# Editing an antibody against a molybdenum-binding protein domain

The target is the N-terminal domain of a molybdenum-binding protein from Coriobacteriia. Its site is a largely helical surface that mixes hydrophobic and charged side chains, and the binder is an antibody Fv with a heavy and a light chain.

Target sequence: MSELANLKPTIRLSIMNPDSESGSLFGRGIANLCLGVRETGSLNASAKGMGMAYSKAWRIVKDTEAALGIQLLDRDGAHGSTLTEAGDKLLDAYVAIDKKLQEDAEKEFARILG

Starting design: VH: QVQLQESGPGLVKPSETLSLTCTVSGFFDYFSFYHWVRQAPGKGLEWLGVIPFGSQAVYNTPFTSRLTISVDTSKNQFSLKLSSVTAADTAVYYCARTDSSSNTHWGQGTLVTVSS VL: EIVLTQSPDFQSVTPKEKVTITCRASQSVGNSLHWYQQKPDQSPKLLIKHASTLASGIPSRFSGSGSGTDFTLTINSLEAEDAATYYCQQSYEYTRTFGQGTKLEIK

Predicted structure:
Amino acid sequence: MSELANLKPTIRLSIMNPDSESGSLFGRGIANLCLGVRETGSLNASAKGMGMAYSKAWRIVKDTEAALGIQLLDRDGAHGSTLTEAGDKLLDAYVAIDKKLQEDAEKEFARILG
Amino acid sequence: QVQLQESGPGLVKPSETLSLTCTVSGFFDYFSFYHWVRQAPGKGLEWLGVIPFGSQAVYNTPFTSRLTISVDTSKNQFSLKLSSVTAADTAVYYCARTDSSSNTHWGQGTLVTVSS
Amino acid sequence: EIVLTQSPDFQSVTPKEKVTITCRASQSVGNSLHWYQQKPDQSPKLLIKHASTLASGIPSRFSGSGSGTDFTLTINSLEAEDAATYYCQQSYEYTRTFGQGTKLEIK
């Protein structure tokens, strides 16, 4: 038991479209890009904050949107990006579920080992 | 409700490294922005840097050569190291957390004095 | 660097008056502009996020408006507890900046 006392479980949530043949998922990478867009109003700024090339960020967004069949960003502006209504809802759900799962994992880990 | 607490030495000698730790109570959220901000006595707020989402830190331009912000998720902590300090670095240092809904919560702040 | 300039630097006001504080950005920040209140010897507290959204637990006498480069914080019917320094802060870039602050005193 003392050898396990320093351990903590960690969870990685991904959201997928079960009808998609693409391997692209809504995971932490796209969630972080979307959070940066929410915070800054710009995918370019979001990508810079993650140390990511803009072209890579754009590809991740496009691949995820295609895989999910959902538009995540509103890209009609020349100088910025915002989350679509669906993007906002999905992001909020992702963050809330990830937090709940991590909390439950920590509780269950402690319960089973205790 | 998340709470933040700064800790570290209150007195640092010139030319040495100022080192502070911020402990975040409860769950350490990967989807948050973690900031360091300072306030010299009688002056306004000066943003030092942010670590977005447990990722790469972004620093205020004058500090890019002296400042390191890092995260230890196993201890629910993030840290500041500011090298080569002078009396101009005397300030109250705050840690802060902006959550995924853009709500920001601040620590109580800790005074660091740079003096011989 | 995005510079935020607040006006006024200082204001002495009578209770129950309407108070307006402005923040001007050197370039557009969209709605990524936030307002903080700092009372003496206390940490800053978030008042308004994204230009106009009231933070949780903040009285409705506080409101924010504006977009782009020009933003306003309004305190409708000032109360004695509102004596503080107010800061705007932009998040349009990850390299955040604060305004220089507006100190509000009650007569």
């Amino acid at each position: 038991m003392s050898e396990l006392a320093n351990l903590k479980p960690t969870i990685r949530l991904s959201i997928m479209n079960p009808d998609s043949e693409s391997g692209s998922l809504f995971g932490r990478g796209i969630a972080n890009l979307c959070l940066g867009v929410r915070e800054t109003g710009s995918l370019n700024a979001s990508a810079k904050g993650m140390g990511m090339a803009y072209s890579k960020a754009w590809r991740i967004v496009k691949d995820t949107e295609a895989a999910l069949g959902i538009q995540l960003l509103d890209r009609d502006g020349a100088h910025g990006s915002t989350l679509t209504e669906a993007g906002d809802k999905l992001l909020d759900a992702y963050v809330a579920i990830d937090k709940k799962l991590q909390e439950d994992a920590e509780k269950e880990f402690a319960r089973i080992l205790g | 409700q998340v709470q933040l607490q700064e800790s570290g030495p209150g007195l640092v000698k010139p030319s040495e490294t100022l080192s502070l730790t911020c402990t975040v109570s409860g769950f350490f959220d990967y989807f948050s922005f973690y900031h360091w901000v300072r306030q010299a006595p009688g002056k306004g707020l000066e943003w030092l840097g942010v670590i977005p989402f447990g990722s790469q830190a972004v620093y205020n331009t004058p500090f890019t050569s002296r400042l390191t912000i890092s995260v230890d998720t196993s201890k629910n902590q993030f840290s500041l190291k500011l090298s080569s300090v002078t009396a101009a670095d005397t300030a109250v240092y705050y840690c802060a957390r902006t959550d995924s809904s853009s709500n920001t919560h601040w620590g109580q702040g800790t005074l660091v004095t740079v003096s011989s | 660097e995005i510079v935020l300039t607040q006006s006024p630097d200082f204001q002495s006001v009578t209770p129950k008056e309407k108070v307006t504080i402005t923040c001007r950005a050197s370039q557009s920040v969209g709605n990524s502009l936030h307002w903080y209140q700092q009372k003496p010897d206390q940490s800053p507290k978030l008042l308004i996020k994204h230009a106009s959204t009231l933070a949780s637990g903040i009285p409705s006498r506080f409101s924010g408006s504006g977009s782009g480069t020009d933003f306003t914080l309004t305190i409708n019917s000032l109360e004695a507890e509102d004596a503080a320094t107010y800061y705007c802060q932009q998040s349009y870039e990850y390299t955040r900046t604060f305004g220089q602050g507006t100190k509000l005193e009650i007569k």

Numbering runs sequentially along each chain. At the start, heavy Phe31 lies against target Arg28, Leu35, Tyr94, Val95 and Asp98, while both chains make polar contacts with target Glu39. All structures and outcomes here are computed predictions, so real binding may differ.

## 1. Heavy position 58

Is the predicted effect on affinity of phenylalanine in place of heavy Val58 positive, negative or null? Essentially null.

Valine, in CDR-H2, has no consistent contact with the target, whereas the ring reaches target Lys48 and Gly49. A new contact need not bring a gain, and the starting design remains the current lead.

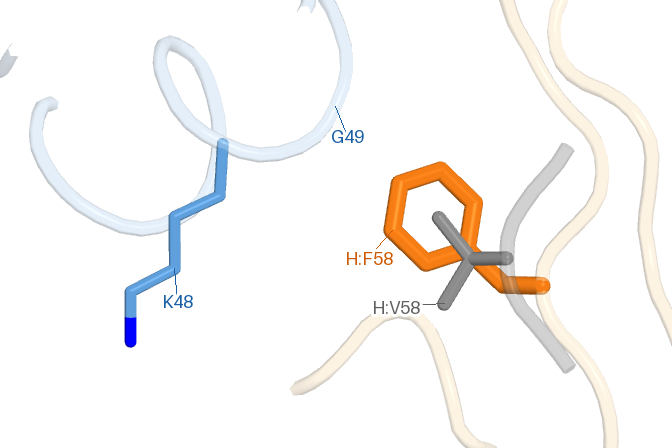
Phenylalanine (orange) in place of heavy Val58 (gray), with target Lys48 and Gly49 (blue). These views use one predicted model apiece and draw its polar contacts as dashes; the text follows the consensus of the predictions, so the two can differ.

## 2. Heavy position 30

Does glutamine in place of heavy Tyr30 hurt predicted binding? No, it is essentially unchanged, and the edit is left behind.

The CDR-H1 tyrosine rests against target Arg28, and glutamine hydrogen-bonds to that residue instead. Elsewhere, light Ser32 loses its hydrogen bond to the backbone of target Glu39. These changes may roughly cancel.

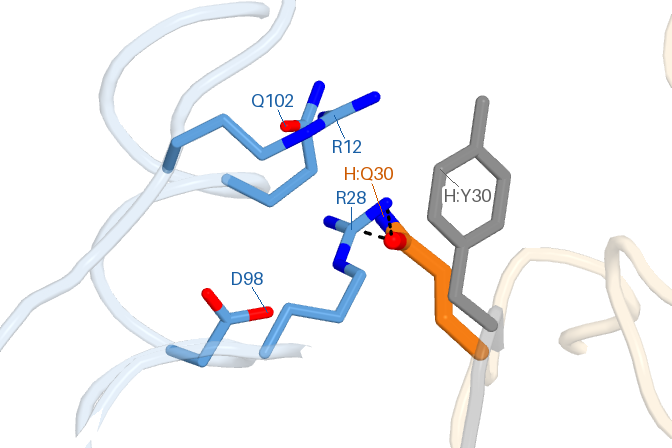
Glutamine in place of heavy Tyr30, with target Arg12, Arg28, Asp98 and Gln102.

## 3. Heavy position 30

What affinity change is expected for the variant with glycine in place of heavy Tyr30? None to speak of, so the current lead stands.

The ring is gone, but the glycine backbone hydrogen-bonds to target Arg28, and heavy Asp29 gains a salt bridge to target Lys99. With both glutamine and glycine tolerated, this ring appears dispensable.

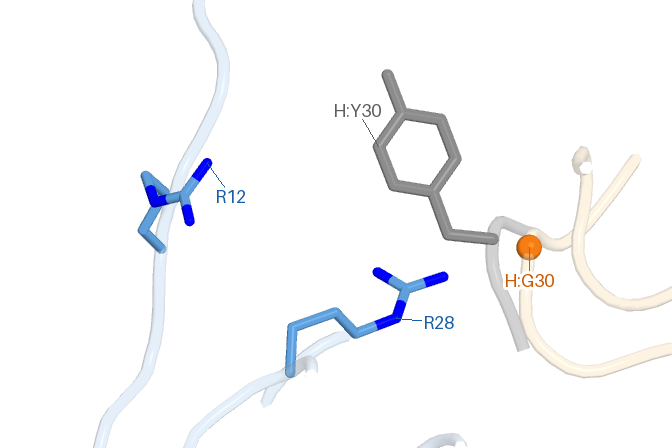
Glycine in place of heavy Tyr30, with target Arg12 and Arg28.

## 4. Heavy positions 33 and 58

Serine in place of heavy Phe33, with aspartate in place of heavy Val58: keep or toss? Toss; predicted binding worsens.

The CDR-H1 phenylalanine leans on target Glu39, which serine only grazes. Aspartate, like valine, finds no lasting partner. Heavy Asp29 gains a salt bridge to target Lys99, but light Tyr94 loses contact with target Thr40. Lost packing is a plausible cause, though neither edit is tested alone.

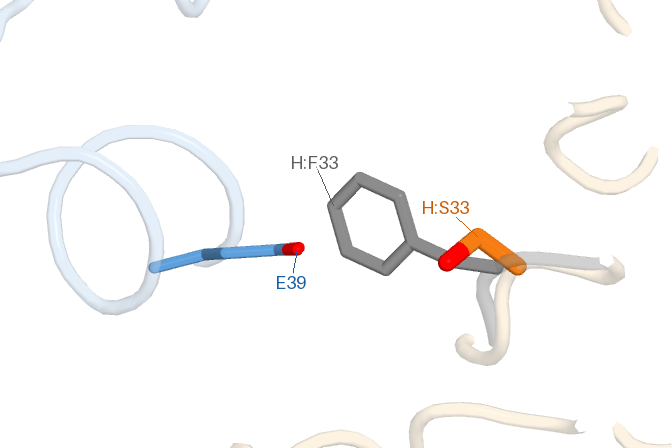
Serine in place of heavy Phe33, with target Glu39.

## 5. Heavy position 31

What would you expect from proline in place of heavy Phe31? Expect much weaker binding; the edit is dropped.

This CDR-H1 ring covers the hydrophobic patch formed by target Leu35, Tyr94 and Val95. The variant cannot be placed reliably on the target, so its contacts are unknown. Proline offers less surface and constrains the backbone, and either could matter.

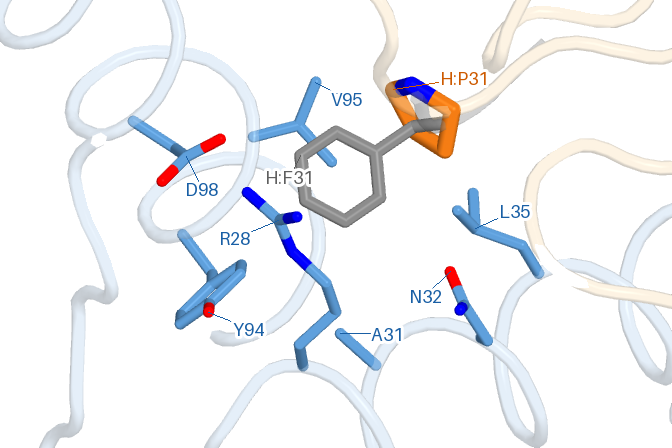
Proline in place of heavy Phe31, with target residues including Arg28, Leu35, Tyr94 and Val95.

## 6. Heavy positions 100 and 102

With lysine in place of heavy Ser100 and asparagine in place of heavy Ser102, is the modelled effect on affinity positive, negative or null? Strongly negative, so both serines stay.

In CDR-H3, Ser100 touches target Val95 and hydrogen-bonds through its backbone to target Arg38, while Ser102 hydrogen-bonds to target Glu39. No dependable complex emerges for the variant. Lysine might be repelled by Arg38, or either larger side chain might crowd the loop.

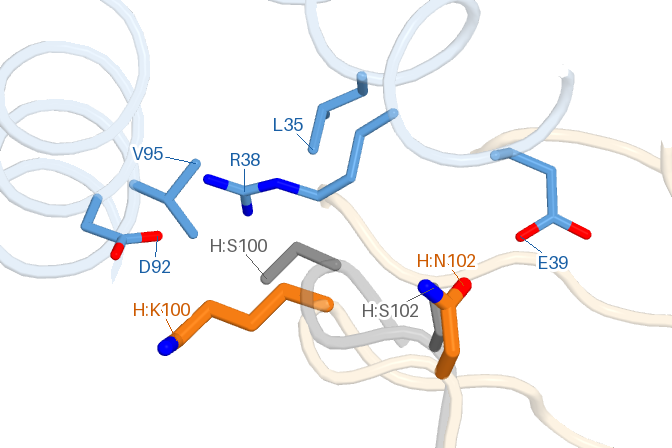
Lysine and asparagine in place of heavy Ser100 and Ser102, with target residues including Arg38, Glu39 and Val95.

## 7. Light positions 32 and 94

Does aspartate in place of light Ser32, together with phenylalanine in place of light Tyr94, hurt predicted binding? Yes, severely, and the pair is discarded.

Ser32, in CDR-L1, hydrogen-bonds to the backbone of target Glu39. The CDR-L3 tyrosine lies against target Thr40, Ser46 and Gly49. The variant's position on the target is too uncertain to interpret. A negative charge near Glu39 could be unfavorable, but the missing tyrosine hydroxyl may also contribute.

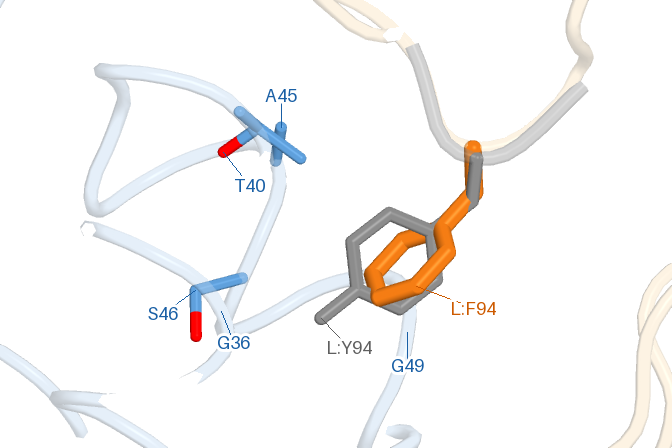
Phenylalanine in place of light Tyr94, with target residues including Thr40, Ser46 and Gly49.

## 8. Heavy position 31

What is the expected affinity change with leucine in place of heavy Phe31? A decrease, so phenylalanine stays.

Leucine still meets target Leu35, Tyr94, Val95 and Asp98, but no longer Arg28. The loss is milder than with proline, suggesting that leucine does part of the job while a broad aromatic ring fills the patch better.

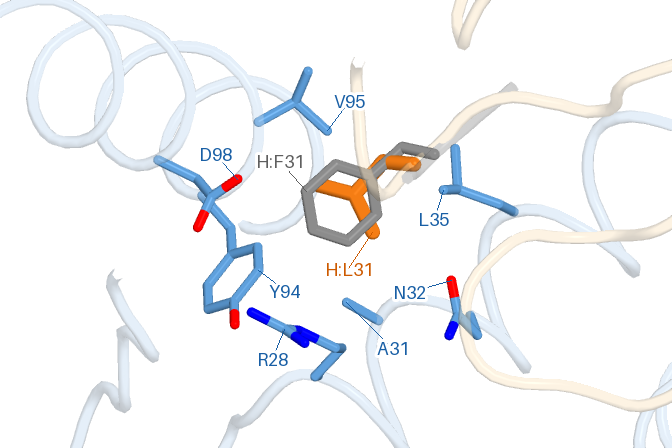
Leucine in place of heavy Phe31, with target residues including Arg28, Leu35, Tyr94 and Val95.

## 9. Heavy position 101

Arginine in place of heavy Ser101: keep or toss? Keep; predicted binding improves, and this variant becomes the current lead.

The CDR-H3 serine has no regular partner on the target. Arginine forms salt bridges with target Asp88 and Asp92 and lies along Asp92 and Arg38. Reaching the acidic pair apparently outweighs sitting near the positive charge of Arg38.

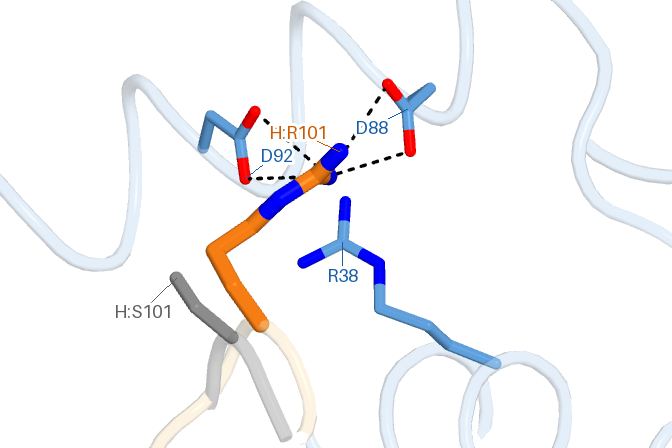
Arginine in place of heavy Ser101, with target Arg38, Asp88 and Asp92.

## 10. Light positions 50 and 94

What would you expect from asparagine in place of light His50 plus histidine in place of light Tyr94? Expect weaker binding; neither edit is carried forward.

In the current lead, His50 of CDR-L2 hydrogen-bonds to the backbone of target Arg38, which asparagine hardly reaches. Light Tyr94 rests on target Thr40 and Gly49, whereas histidine merely brushes Ala45 and Lys48. Heavy Ser102 also loses its hydrogen bond to target Glu39. Either edit, or both, could be responsible.

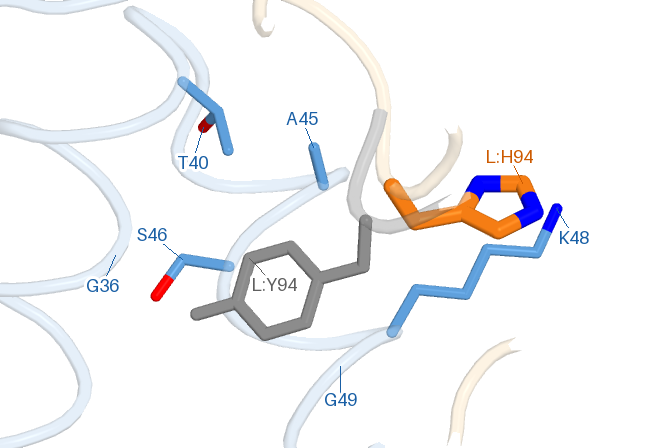
Histidine in place of light Tyr94, with target residues including Thr40, Ala45, Lys48 and Gly49.

## 11. Light position 92

Is the computed effect on affinity of arginine in place of light Tyr92 positive, negative or null? Strongly positive, and the edit joins heavy Arg101 in the current lead.

This CDR-L3 tyrosine only skims target Thr40, Ser42 and Ala45. Arginine hydrogen-bonds to the backbone of target Thr40 and Gly41, where a helix gives way to a loop. Helix ends of this kind expose carbonyl oxygens, which probably suit a positively charged donor.

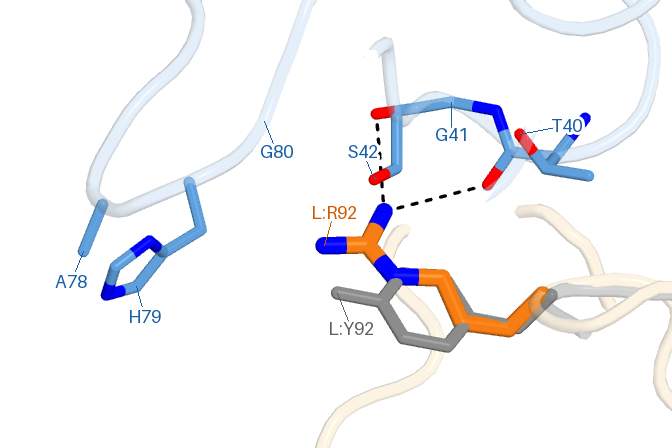
Arginine in place of light Tyr92, with target residues including Thr40, Gly41, Ser42 and His79.

## 12. Light position 32

Does histidine in place of light Ser32 hurt modelled binding? Yes, so serine is retained.

Serine hydrogen-bonds to the backbone of target Glu39 and Thr40 and sits against Thr40. Histidine bonds to the backbone of Glu39 and Gly41 and touches Thr40 and Gly41, while light Arg96 gains packing against Glu39. These contacts do not explain the decline.

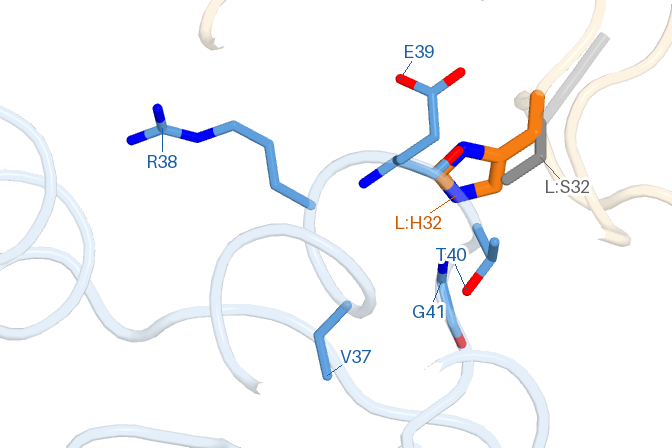
Histidine in place of light Ser32, with target Val37 through Gly41.

## 13. Heavy position 100 and light position 91

What affinity change is expected with methionine in place of heavy Ser100 and threonine in place of light Ser91? A large decrease, and the current lead is unchanged.

Methionine keeps the backbone hydrogen bond to target Arg38 and settles against target Asp92 and Val95, while heavy Arg101 loses its packing against Asp92. In CDR-L3, threonine preserves serine's contacts with target Glu39, and light Arg92 gains contact with target Ser42. Methionine may intrude on Arg101, although threonine cannot be ruled out.

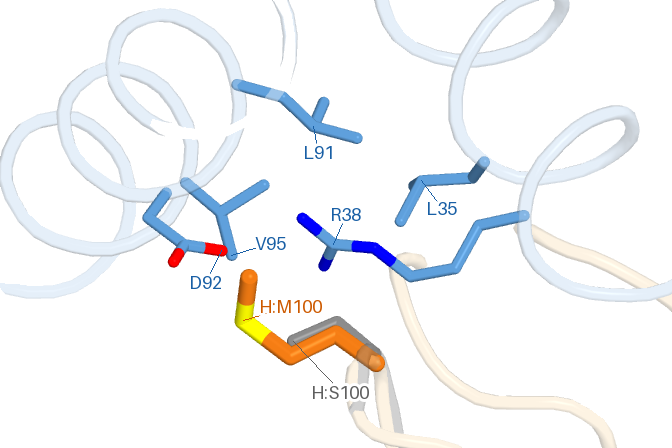
Methionine in place of heavy Ser100, with target residues including Arg38, Asp92 and Val95.

## 14. Heavy position 52 and light position 91

Isoleucine in place of heavy Pro52, with arginine in place of light Ser91: keep or toss? Keep; predicted binding improves, and both edits enter the current lead.

Serine touches target Glu39 and hydrogen-bonds to its backbone, whereas arginine forms a salt bridge with its side chain. In CDR-H2, proline has no stable contact and isoleucine just grazes target Gly49.

Other residues adjust too. Heavy Tyr30 gains packing and a hydrogen bond with target Asn32, and heavy Phe31 reaches target Ala31. Heavy Phe33 stops resting on target Glu39, as does light Tyr94 on target Thr40. The salt bridge is a plausible source of the gain, but replacing proline could also reshape its loop, so the credit belongs to the pair.

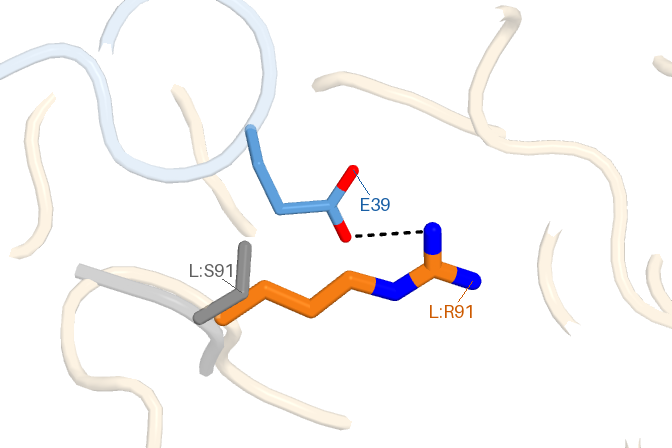
Arginine in place of light Ser91, with target Glu39.

## 15. Heavy position 58

What would you expect from phenylalanine in place of heavy Val58 on this current lead? Expect roughly unchanged binding, so valine stays.

Valine still has no lasting contact, and the ring lies against target Gly49. As in the starting design, touching this spot seems to add little.

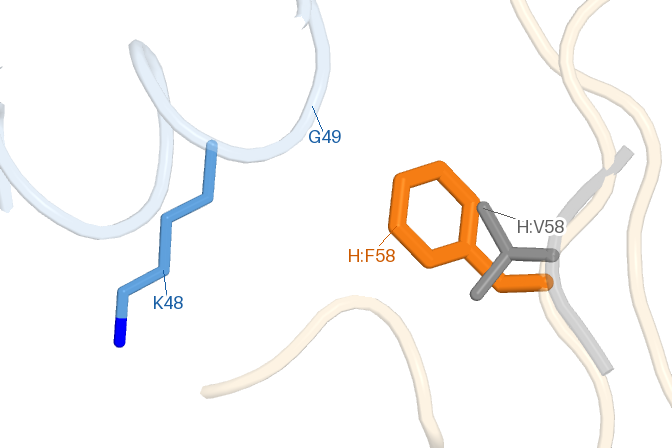
Phenylalanine in place of heavy Val58, with target Lys48 and Gly49.

## The resulting design

The best design carries heavy Ile52 and Arg101 together with light Arg91 and Arg92. It is predicted to bind far better than the start, and its interface is modelled with confidence.

Final design: VH: QVQLQESGPGLVKPSETLSLTCTVSGFFDYFSFYHWVRQAPGKGLEWLGVIIFGSQAVYNTPFTSRLTISVDTSKNQFSLKLSSVTAADTAVYYCARTDSRSNTHWGQGTLVTVSS VL: EIVLTQSPDFQSVTPKEKVTITCRASQSVGNSLHWYQQKPDQSPKLLIKHASTLASGIPSRFSGSGSGTDFTLTINSLEAEDAATYYCQQRREYTRTFGQGTKLEIK

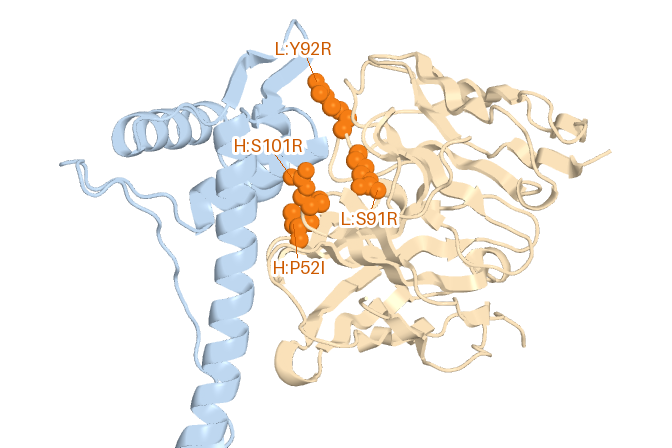
The whole final complex, with the target pale blue, the binder pale orange and side chains that differ from the start as orange spheres.

## What this target wants from a binder

The predictions favor an aromatic anchor at heavy 31, over target Leu35, Tyr94 and Val95. They also favor arginine at heavy 101, reaching target Asp88 and Asp92, and at light 92, bonding to the backbone of target Thr40, Gly41 and, in the final design, His79.

Around target Glu39, they favor positive charges and small hydrogen-bond donors: light Arg96, light Ser32, heavy Ser102 and light Arg91, the last tested only alongside heavy Ile52. Heavy 30 and 58 tolerate the single edits tried, without benefit.

The predictions argue against proline or leucine at heavy 31 and histidine at light 32. Paired edits give less certain warnings against enlarging heavy Ser100 or Ser102, shrinking heavy Phe33, placing aspartate at light 32, and replacing light His50 or Tyr94. Overall, they favor side chains whose chemistry matches a particular partner over those that merely add contact.